The target was a transposase family protein from Phaeodactylibacter, possibly a single domain of it. Its largely helical binding site combined a leucine-rich and aromatic patch with charged side chains and short loops.

Target sequence: MDYRTITSKRQFKDATSYNKADFLKLLKDYEDTYFDKYGKSYEKYIEENVLEIPKLKTLGDALFFVLFKLKNDMIWGSFGLVFNMSESAAHRNFELFLSLLEETLDKKK

Starting minibinder, 89 residues: MSALKRLKKLADENPSKSAEFLEKFADEVQRKIREREDDDDDDDDDEDDRRLLRRLYRYIREFLRGRRSRRQLRRIYRLAILLYFPFFN

A model of the two together, with the target as the first chain:
Amino acid sequence: MDYRTITSKRQFKDATSYNKADFLKLLKDYEDTYFDKYGKSYEKYIEENVLEIPKLKTLGDALFFVLFKLKNDMIWGSFGLVFNMSESAAHRNFELFLSLLEETLDKKK
Amino acid sequence: MSALKRLKKLADENPSKSAEFLEKFADEVQRKIREREDDDDDDDDDEDDRRLLRRLYRYIREFLRGRRSRRQLRRIYRLAILLYFPFFN
């Protein structure tokens, strides 16, 4: 699922609980947190280190993925189907990108 | 330590020691619900926001009145993470 194709305010809110403006504000902070931690952007890391394009191509995709799971709380198999990945990949990606969200929110005190 | 970090630690390690923290957190959630009952409340998006905030409040109250399980604390934490940026930052 690609969050950039969702033009309906209602559908975006249903998927994430956020309006797009708040999502983009949080995304900026999320990207900054990643860069502060690793010294390069997520997209640069993928370009340099990954043989195949991952399902979560950008931190926007990763943030949407995390918020979607938090809002909708579907079982891992179904969650993986929505995002075109295995159940185990969904779980690993969620743990990774939830951790980044936690760090991002902790910095915003 | 942020409120979210404290809640995660309690959910993972010490659910029985969470009562005072969660009573204070519930008070803050209720305050946020009241703030959204202002004249600006006629928006459909505000109705969804109030529903999620009331659910978080209900989950906290159920935890405080009940068995105070780790499962209950984790569902509180998940909602708190989701709602933190728009309502509690």

All structures were computed, and each effect on binding reflects a model's assessment of the interface, not a measurement. Each mutant was compared with the parent, the best design up to that point. Swaps always refer to the binder.

## Mutant 1

K8R, F85K and P86L replaced a lysine paired with target E102 and two helix 4 residues touching target Y18. F85 also covered target D22, K25, L26 and L105. Predicted binding was weaker. R8 kept the salt bridge, but L86 found no lasting contact, and K85 left the leucines and approached the like-charged target K13. Losing that nonpolar cover probably hurt.

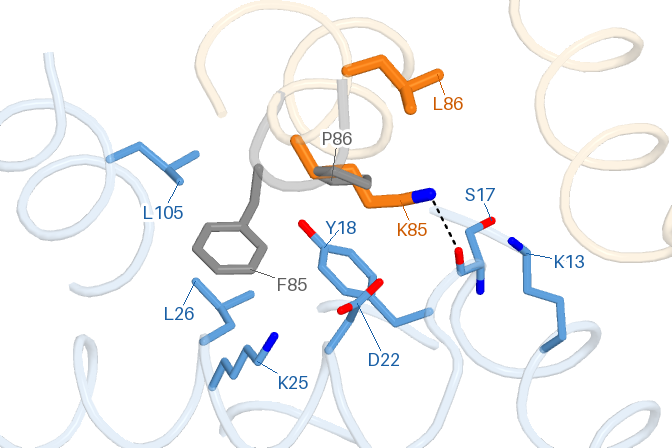
F85K and P86L near target Y18, L26 and L105, with old side chains gray, new ones orange and target residues blue. Only one of the repeated predictions is pictured each time, with dashes for its possible hydrogen bonds; the text counts only contacts that most of the models share.

## Mutant 2

D49N, L82I and N89Q altered a salt bridge to target K13, a leucine seated among target S17, L70 and K71, and a terminus grazing target K108. Predicted affinity fell. N49 made only a hydrogen bond to K13. I82 kept L70 and the backbone hydrogen bond to target Y18 but lost S17 and K71, suggesting that its branching fitted less well.

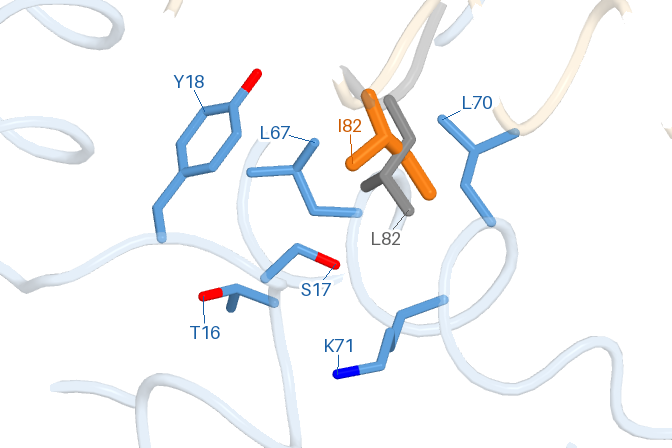
L82I beside target S17, L70 and K71.

## Mutant 3

L4I changed a helix 1 contact with target L105, while L82Y and F85Y changed the residues lying against target L70 and L26, respectively. The predicted effect was strongly negative. No reliable bound arrangement emerged, so crowding by the tyrosines remained only a guess.

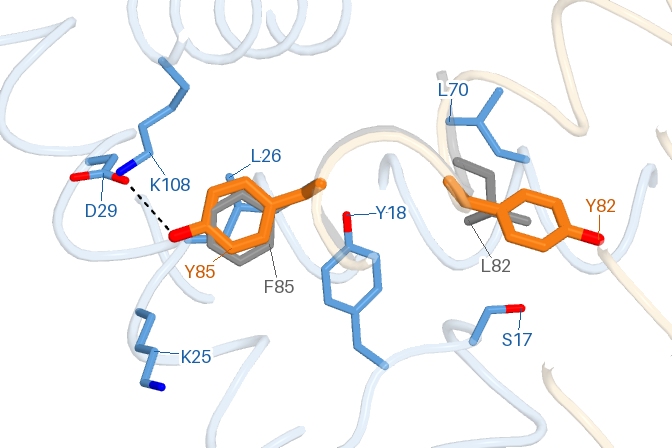
F85Y and L82Y near target Y18, L26 and L70.

## Mutant 4

L52A trimmed a helix 3 residue that grazed target S17, and R78H replaced a helix 4 arginine that lay against target L70 and paired with D73. The swaps were predicted to stabilize the complex and were carried forward. A52 made no lasting contact, while H78 gave up the salt bridge and settled against target L70 and F94. Binder L82 also reached target L67. A compact ring may have suited this nonpolar surface better than a long, charged chain.

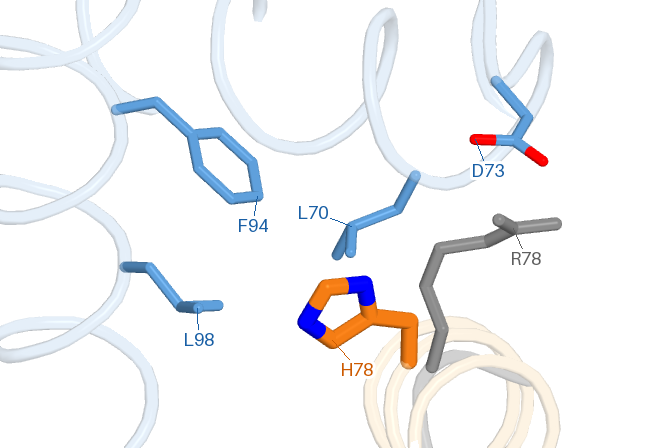
R78H among target L70, D73 and F94.

## Mutant 5

I81V, F85W and P86L reshaped the end of helix 4. I81 had touched target L70, L101 and L105; F85, target Y18, D22, K25 and L26; and P86, only Y18. Predicted affinity rose, and this mutant became the parent. V81 released L105, W85 added it to the phenylalanine's contacts, and L86 extended to D22. The larger indole plausibly covered the patch more fully. P86L had also appeared in the weaker mutant 1, so any benefit from it seemed to depend on its neighbors.

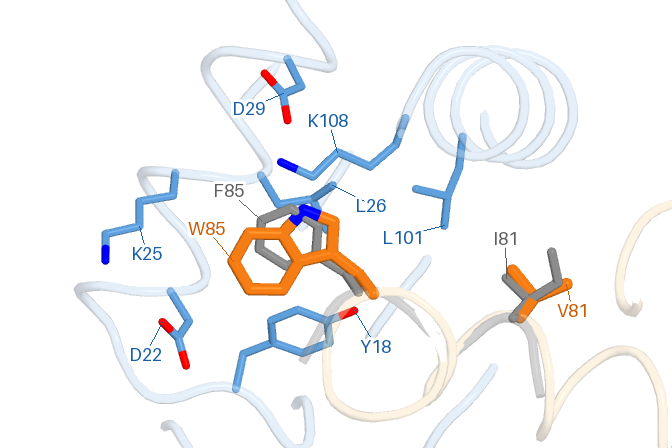
F85W and I81V near target Y18, L26 and L101.

## Mutant 6

K5Y removed a salt bridge to target D106, D45W replaced a contact with target K13, and L83S shortened a residue skimming target S17. Predicted binding was much weaker. None of the new side chains engaged the target consistently, and binder L82 and L86 lost target L67 and D22, respectively. The missing charge pair and looser helix 4 packing may both have contributed.

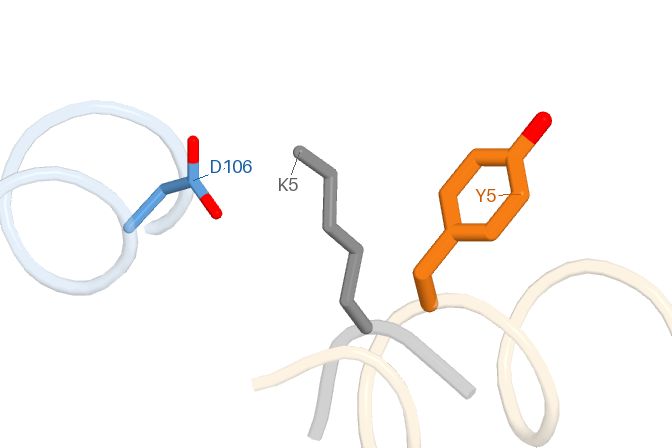
K5Y beside target D106.

## Mutant 7

L82H, L86I and N89E changed the leucine in the target pocket formed by S17, L67, L70 and K71, the leucine over target Y18 and D22, and the terminus against target K108. Predicted affinity dropped sharply. The binder could not be placed with confidence, leaving the cause uncertain, though a polar ring may have fitted the pocket poorly.

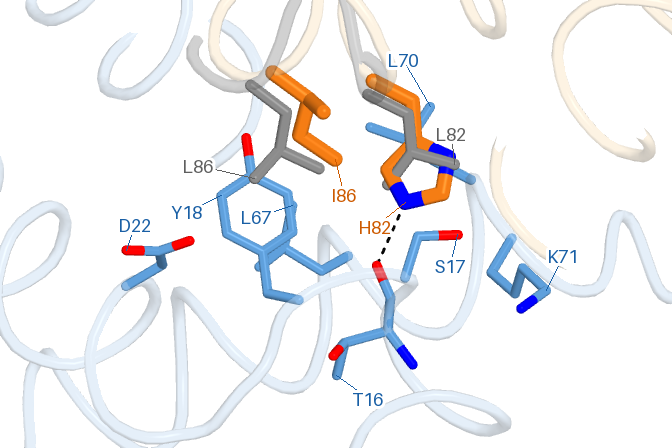
L82H and L86I near target Y18, D22 and L70.

## Mutant 8

Y84F removed the hydroxyl from a ring resting on target L105, and L86V shortened the side chain spanning target Y18 and D22. The pair was predicted to destabilize the complex. F84 held on to L105, whereas V86 no longer reached D22. Valine's shorter reach and lower helix propensity were plausible causes.

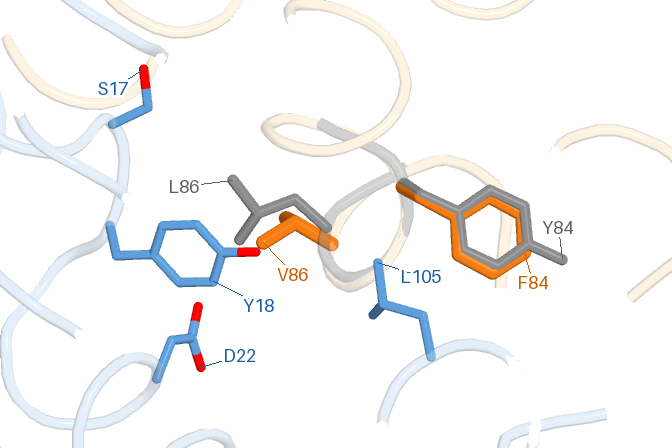
L86V and Y84F near target Y18, D22 and L105.

## Mutant 9

L82N, L86F and N89S replaced the leucine in the target's L67/L70 pocket, the leucine over target Y18 and D22, and the contact with target K108. The predicted effect was negative. F86 retained both partners, and S89 only brushed K108. N82 formed new hydrogen bonds to target S17 and the backbones of T16 and L67, but these may not have repaid the cost of burying an amide in place of leucine.

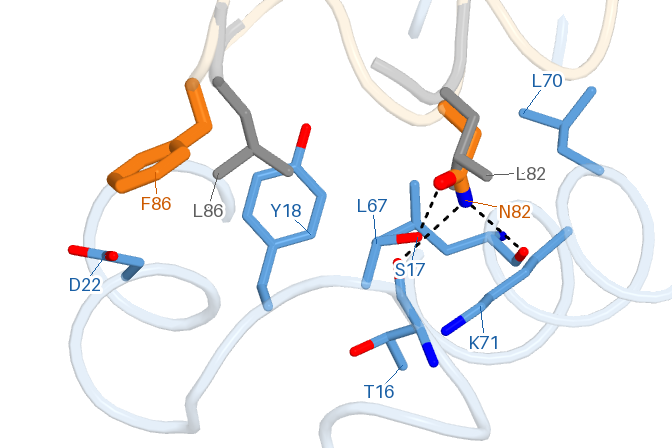
L82N and L86F near target T16, S17, Y18 and L67.

## Mutant 10

L82E, W85R and L86A replaced the hydrophobic cluster covering target Y18, L26, L67 and L70. These swaps were predicted to destabilize the complex severely. No dependable binding geometry was found. Placing charges against a largely nonpolar surface was a likely cause.

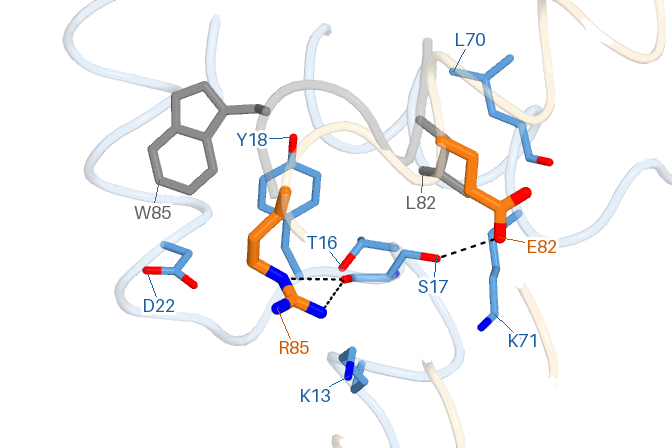
L82E and W85R near target Y18, D22 and L70.

## Mutant 11

D45I and Y84M altered residues touching target K13 and L105, respectively. Predicted binding was essentially unchanged, and the parent was retained. I45 lay along target K9 and K13, while M84 lost L105. Either both positions were tolerant or a gain offset a loss.

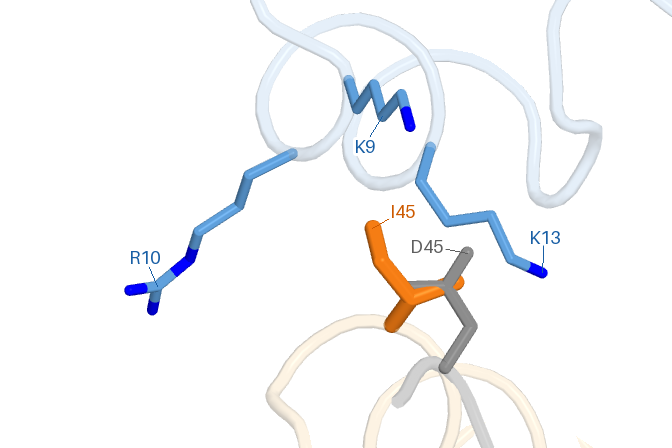
D45I beside target K9, R10 and K13.

## Mutant 12

D49N, W85G and L86Q removed a charge paired with target K13, the indole spanning the target patch from Y18 to L105, and the leucine over Y18 and D22. Predicted affinity declined. N49 and Q86 hydrogen-bonded to target K13 and the S17 backbone, respectively, but G85 hardly reached the patch. Binder L82 also lost its backbone bond to Y18. The polar contacts apparently could not replace the lost packing.

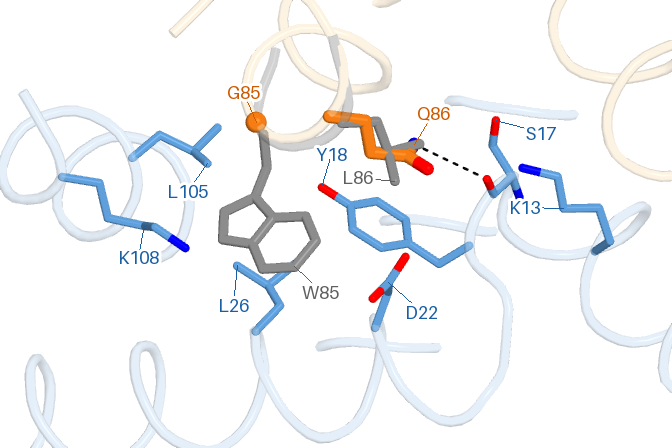
W85G and L86Q near target S17, Y18, L26 and L105.

## Mutant 13

D48Q neutralized an aspartate paired with target K13 but close to D14, L83H changed a marginal contact with target S17, and W85N removed the indole from the target's Y18/L26/L105 patch. Predicted binding weakened greatly. Q48 still touched K13 and H83 still grazed S17, but N85 retained only Y18, and binder L86 lost Y18 and D22. The end of helix 4 seemed to depend on a large ring at 85.

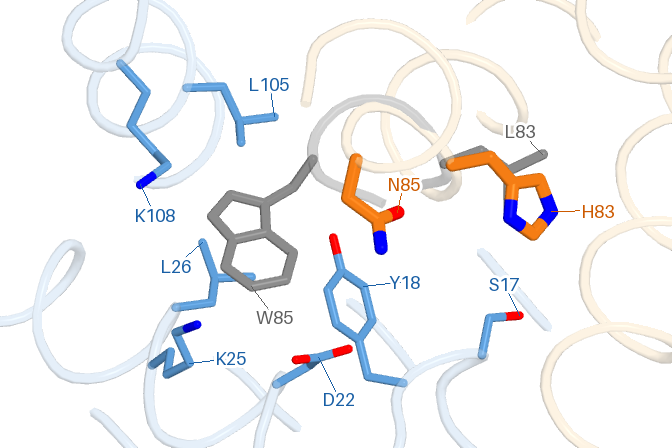
W85N and L83H near target S17, Y18 and L26.

## Mutant 14

K8P, L82T and L86E replaced the partner of target E102 and the leucines against target L70 and D22. The predicted effect was large and negative. The modelled placement was too uncertain to interpret. Proline could have disrupted helix 1, threonine could have underfilled the pocket, and glutamate could have repelled D22.

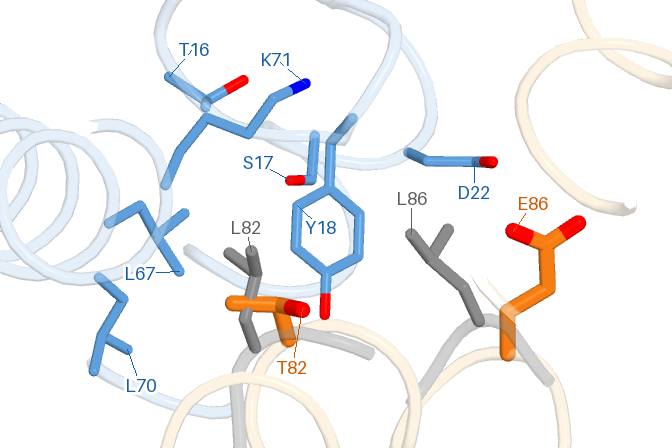
L82T and L86E near target D22, L67 and L70.

## Mutant 15

L10Y and A52D changed residues in helices 1 and 3 that lacked lasting target contacts, and R75K changed a helix 4 arginine that only grazed target D73. Predicted binding was stronger, and all three swaps entered the parent. Y10 stayed off the interface. D52 hydrogen-bonded to target S17 and paired with K71, K75 paired with D73, and binder D44 regained a salt bridge to target R10. Complementary charges around the intact hydrophobic core probably explained the gain.

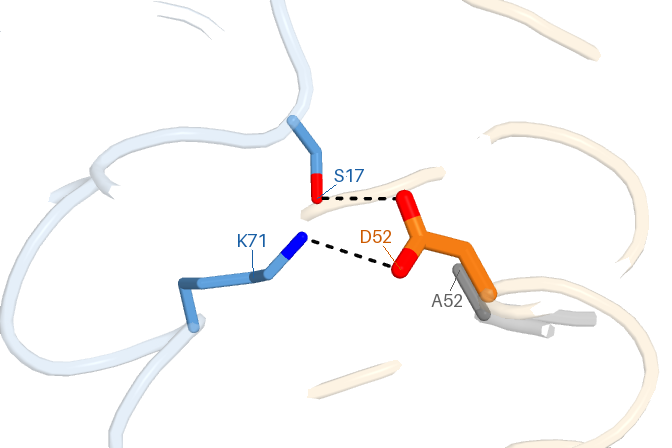
A52D beside target S17 and K71.

## Mutant 16

K8A removed the salt bridge to target E102, L79I altered a slight contact with target L70, and F88N changed a residue off the interface. Predicted affinity fell steeply. A8 and I79 made no lasting contact, N88 merely brushed target K109, and binder L4 lost target L105. K8 may have helped hold helix 1 against the target.

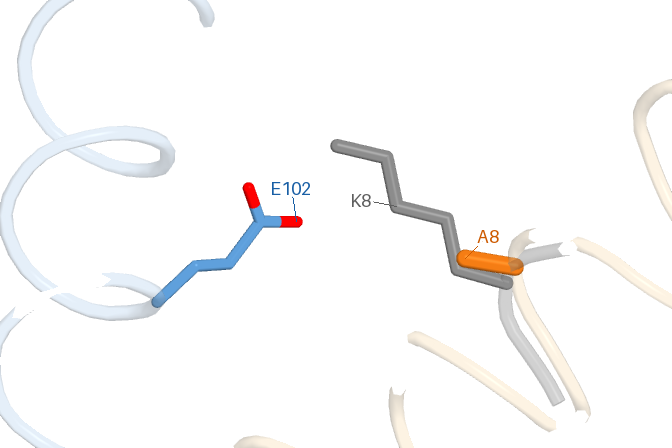
K8A beside target E102.

## Mutant 17

L4Q, D49L and L82Q replaced the contact with target L105, a salt bridge to target K13, and the leucine in the target's L67/L70 pocket. They were predicted to destabilize the complex markedly. Q4 only skimmed the surface, L49 disengaged, and Q82 gained a hydrogen bond to target S17 but lost L67. Each swap arguably opposed the polarity of the surface it faced.

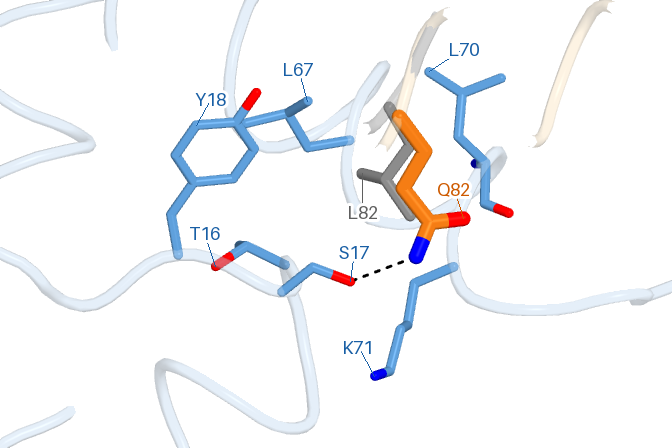
L82Q among target S17, L67, L70 and K71.

## Mutant 18

E28R and N89Q changed residues then lacking stable target contacts, and D44E lengthened the partner of target R10. The predicted effect was neutral, so the parent stood. R28 stayed clear of the target and Q89 grazed target K109. E44 preserved the salt bridge, suggesting that either acid could serve there.

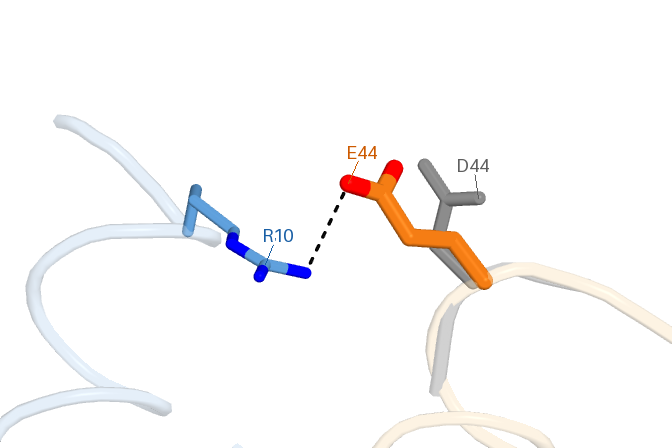
D44E beside target R10.

## Mutant 19

M1E, R50L and A80I altered the N-terminus, helix 3 and helix 4 at positions without persistent target contacts. Predicted affinity held level, and the swaps were not kept. The new side chains also stayed off the interface, which probably explained the lack of effect.

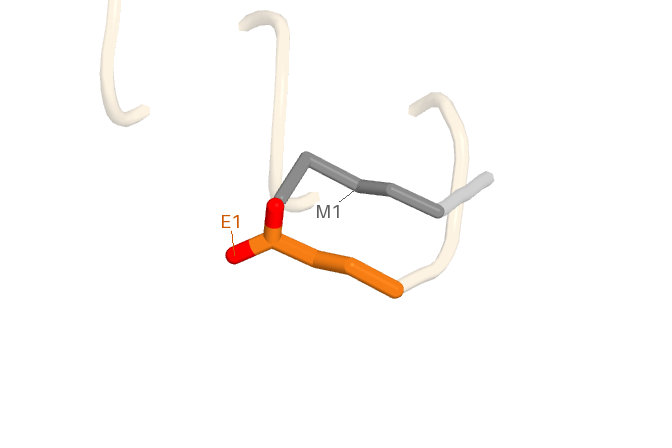
M1E, with no target residue near enough to be drawn.

## Final design

Mutant 15 was the best overall, with a confidently modelled interface and much stronger predicted binding than the start. It carried L10Y, L52D (by way of alanine), R75K, R78H, I81V, F85W and P86L.

Final sequence: MSALKRLKKYADENPSKSAEFLEKFADEVQRKIREREDDDDDDDDDEDDRRDLRRLYRYIREFLRGRRSRRQLRKIYHLAVLLYWLFFN

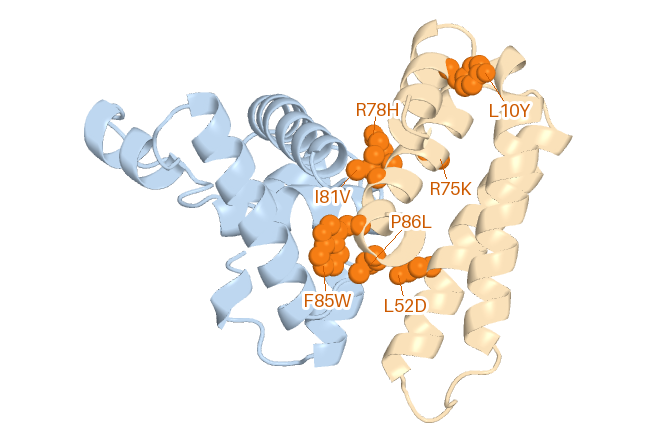
The final complex, with the target pale blue, the binder pale orange and side chains differing from the start as orange spheres.

The predictions favored a largely nonpolar face on binder helix 4. Its center was leucine at 82, against target S17, L67, L70 and K71, and tryptophan at 85, across target Y18, D22, K25, L26 and L105. These were flanked by a compact ring at 78 against target L70 and F94, a small hydrophobe at 81 against L101, and leucine at 86 over Y18 and D22. Binder L4 added packing against target L105.

Around this core, the predictions favored complementary charges: lysines at binder 5, 8 and 75 for target D106, E102 and D73, and acids at 44, 49 and 52 for target R10, K13 and K71.

They disfavored replacing L82, even with residues that added hydrogen bonds, putting small or charged residues at 85, and removing the positive charge at 5 or 8. Because swaps were always made in groups, these preferences for individual positions remained inferences.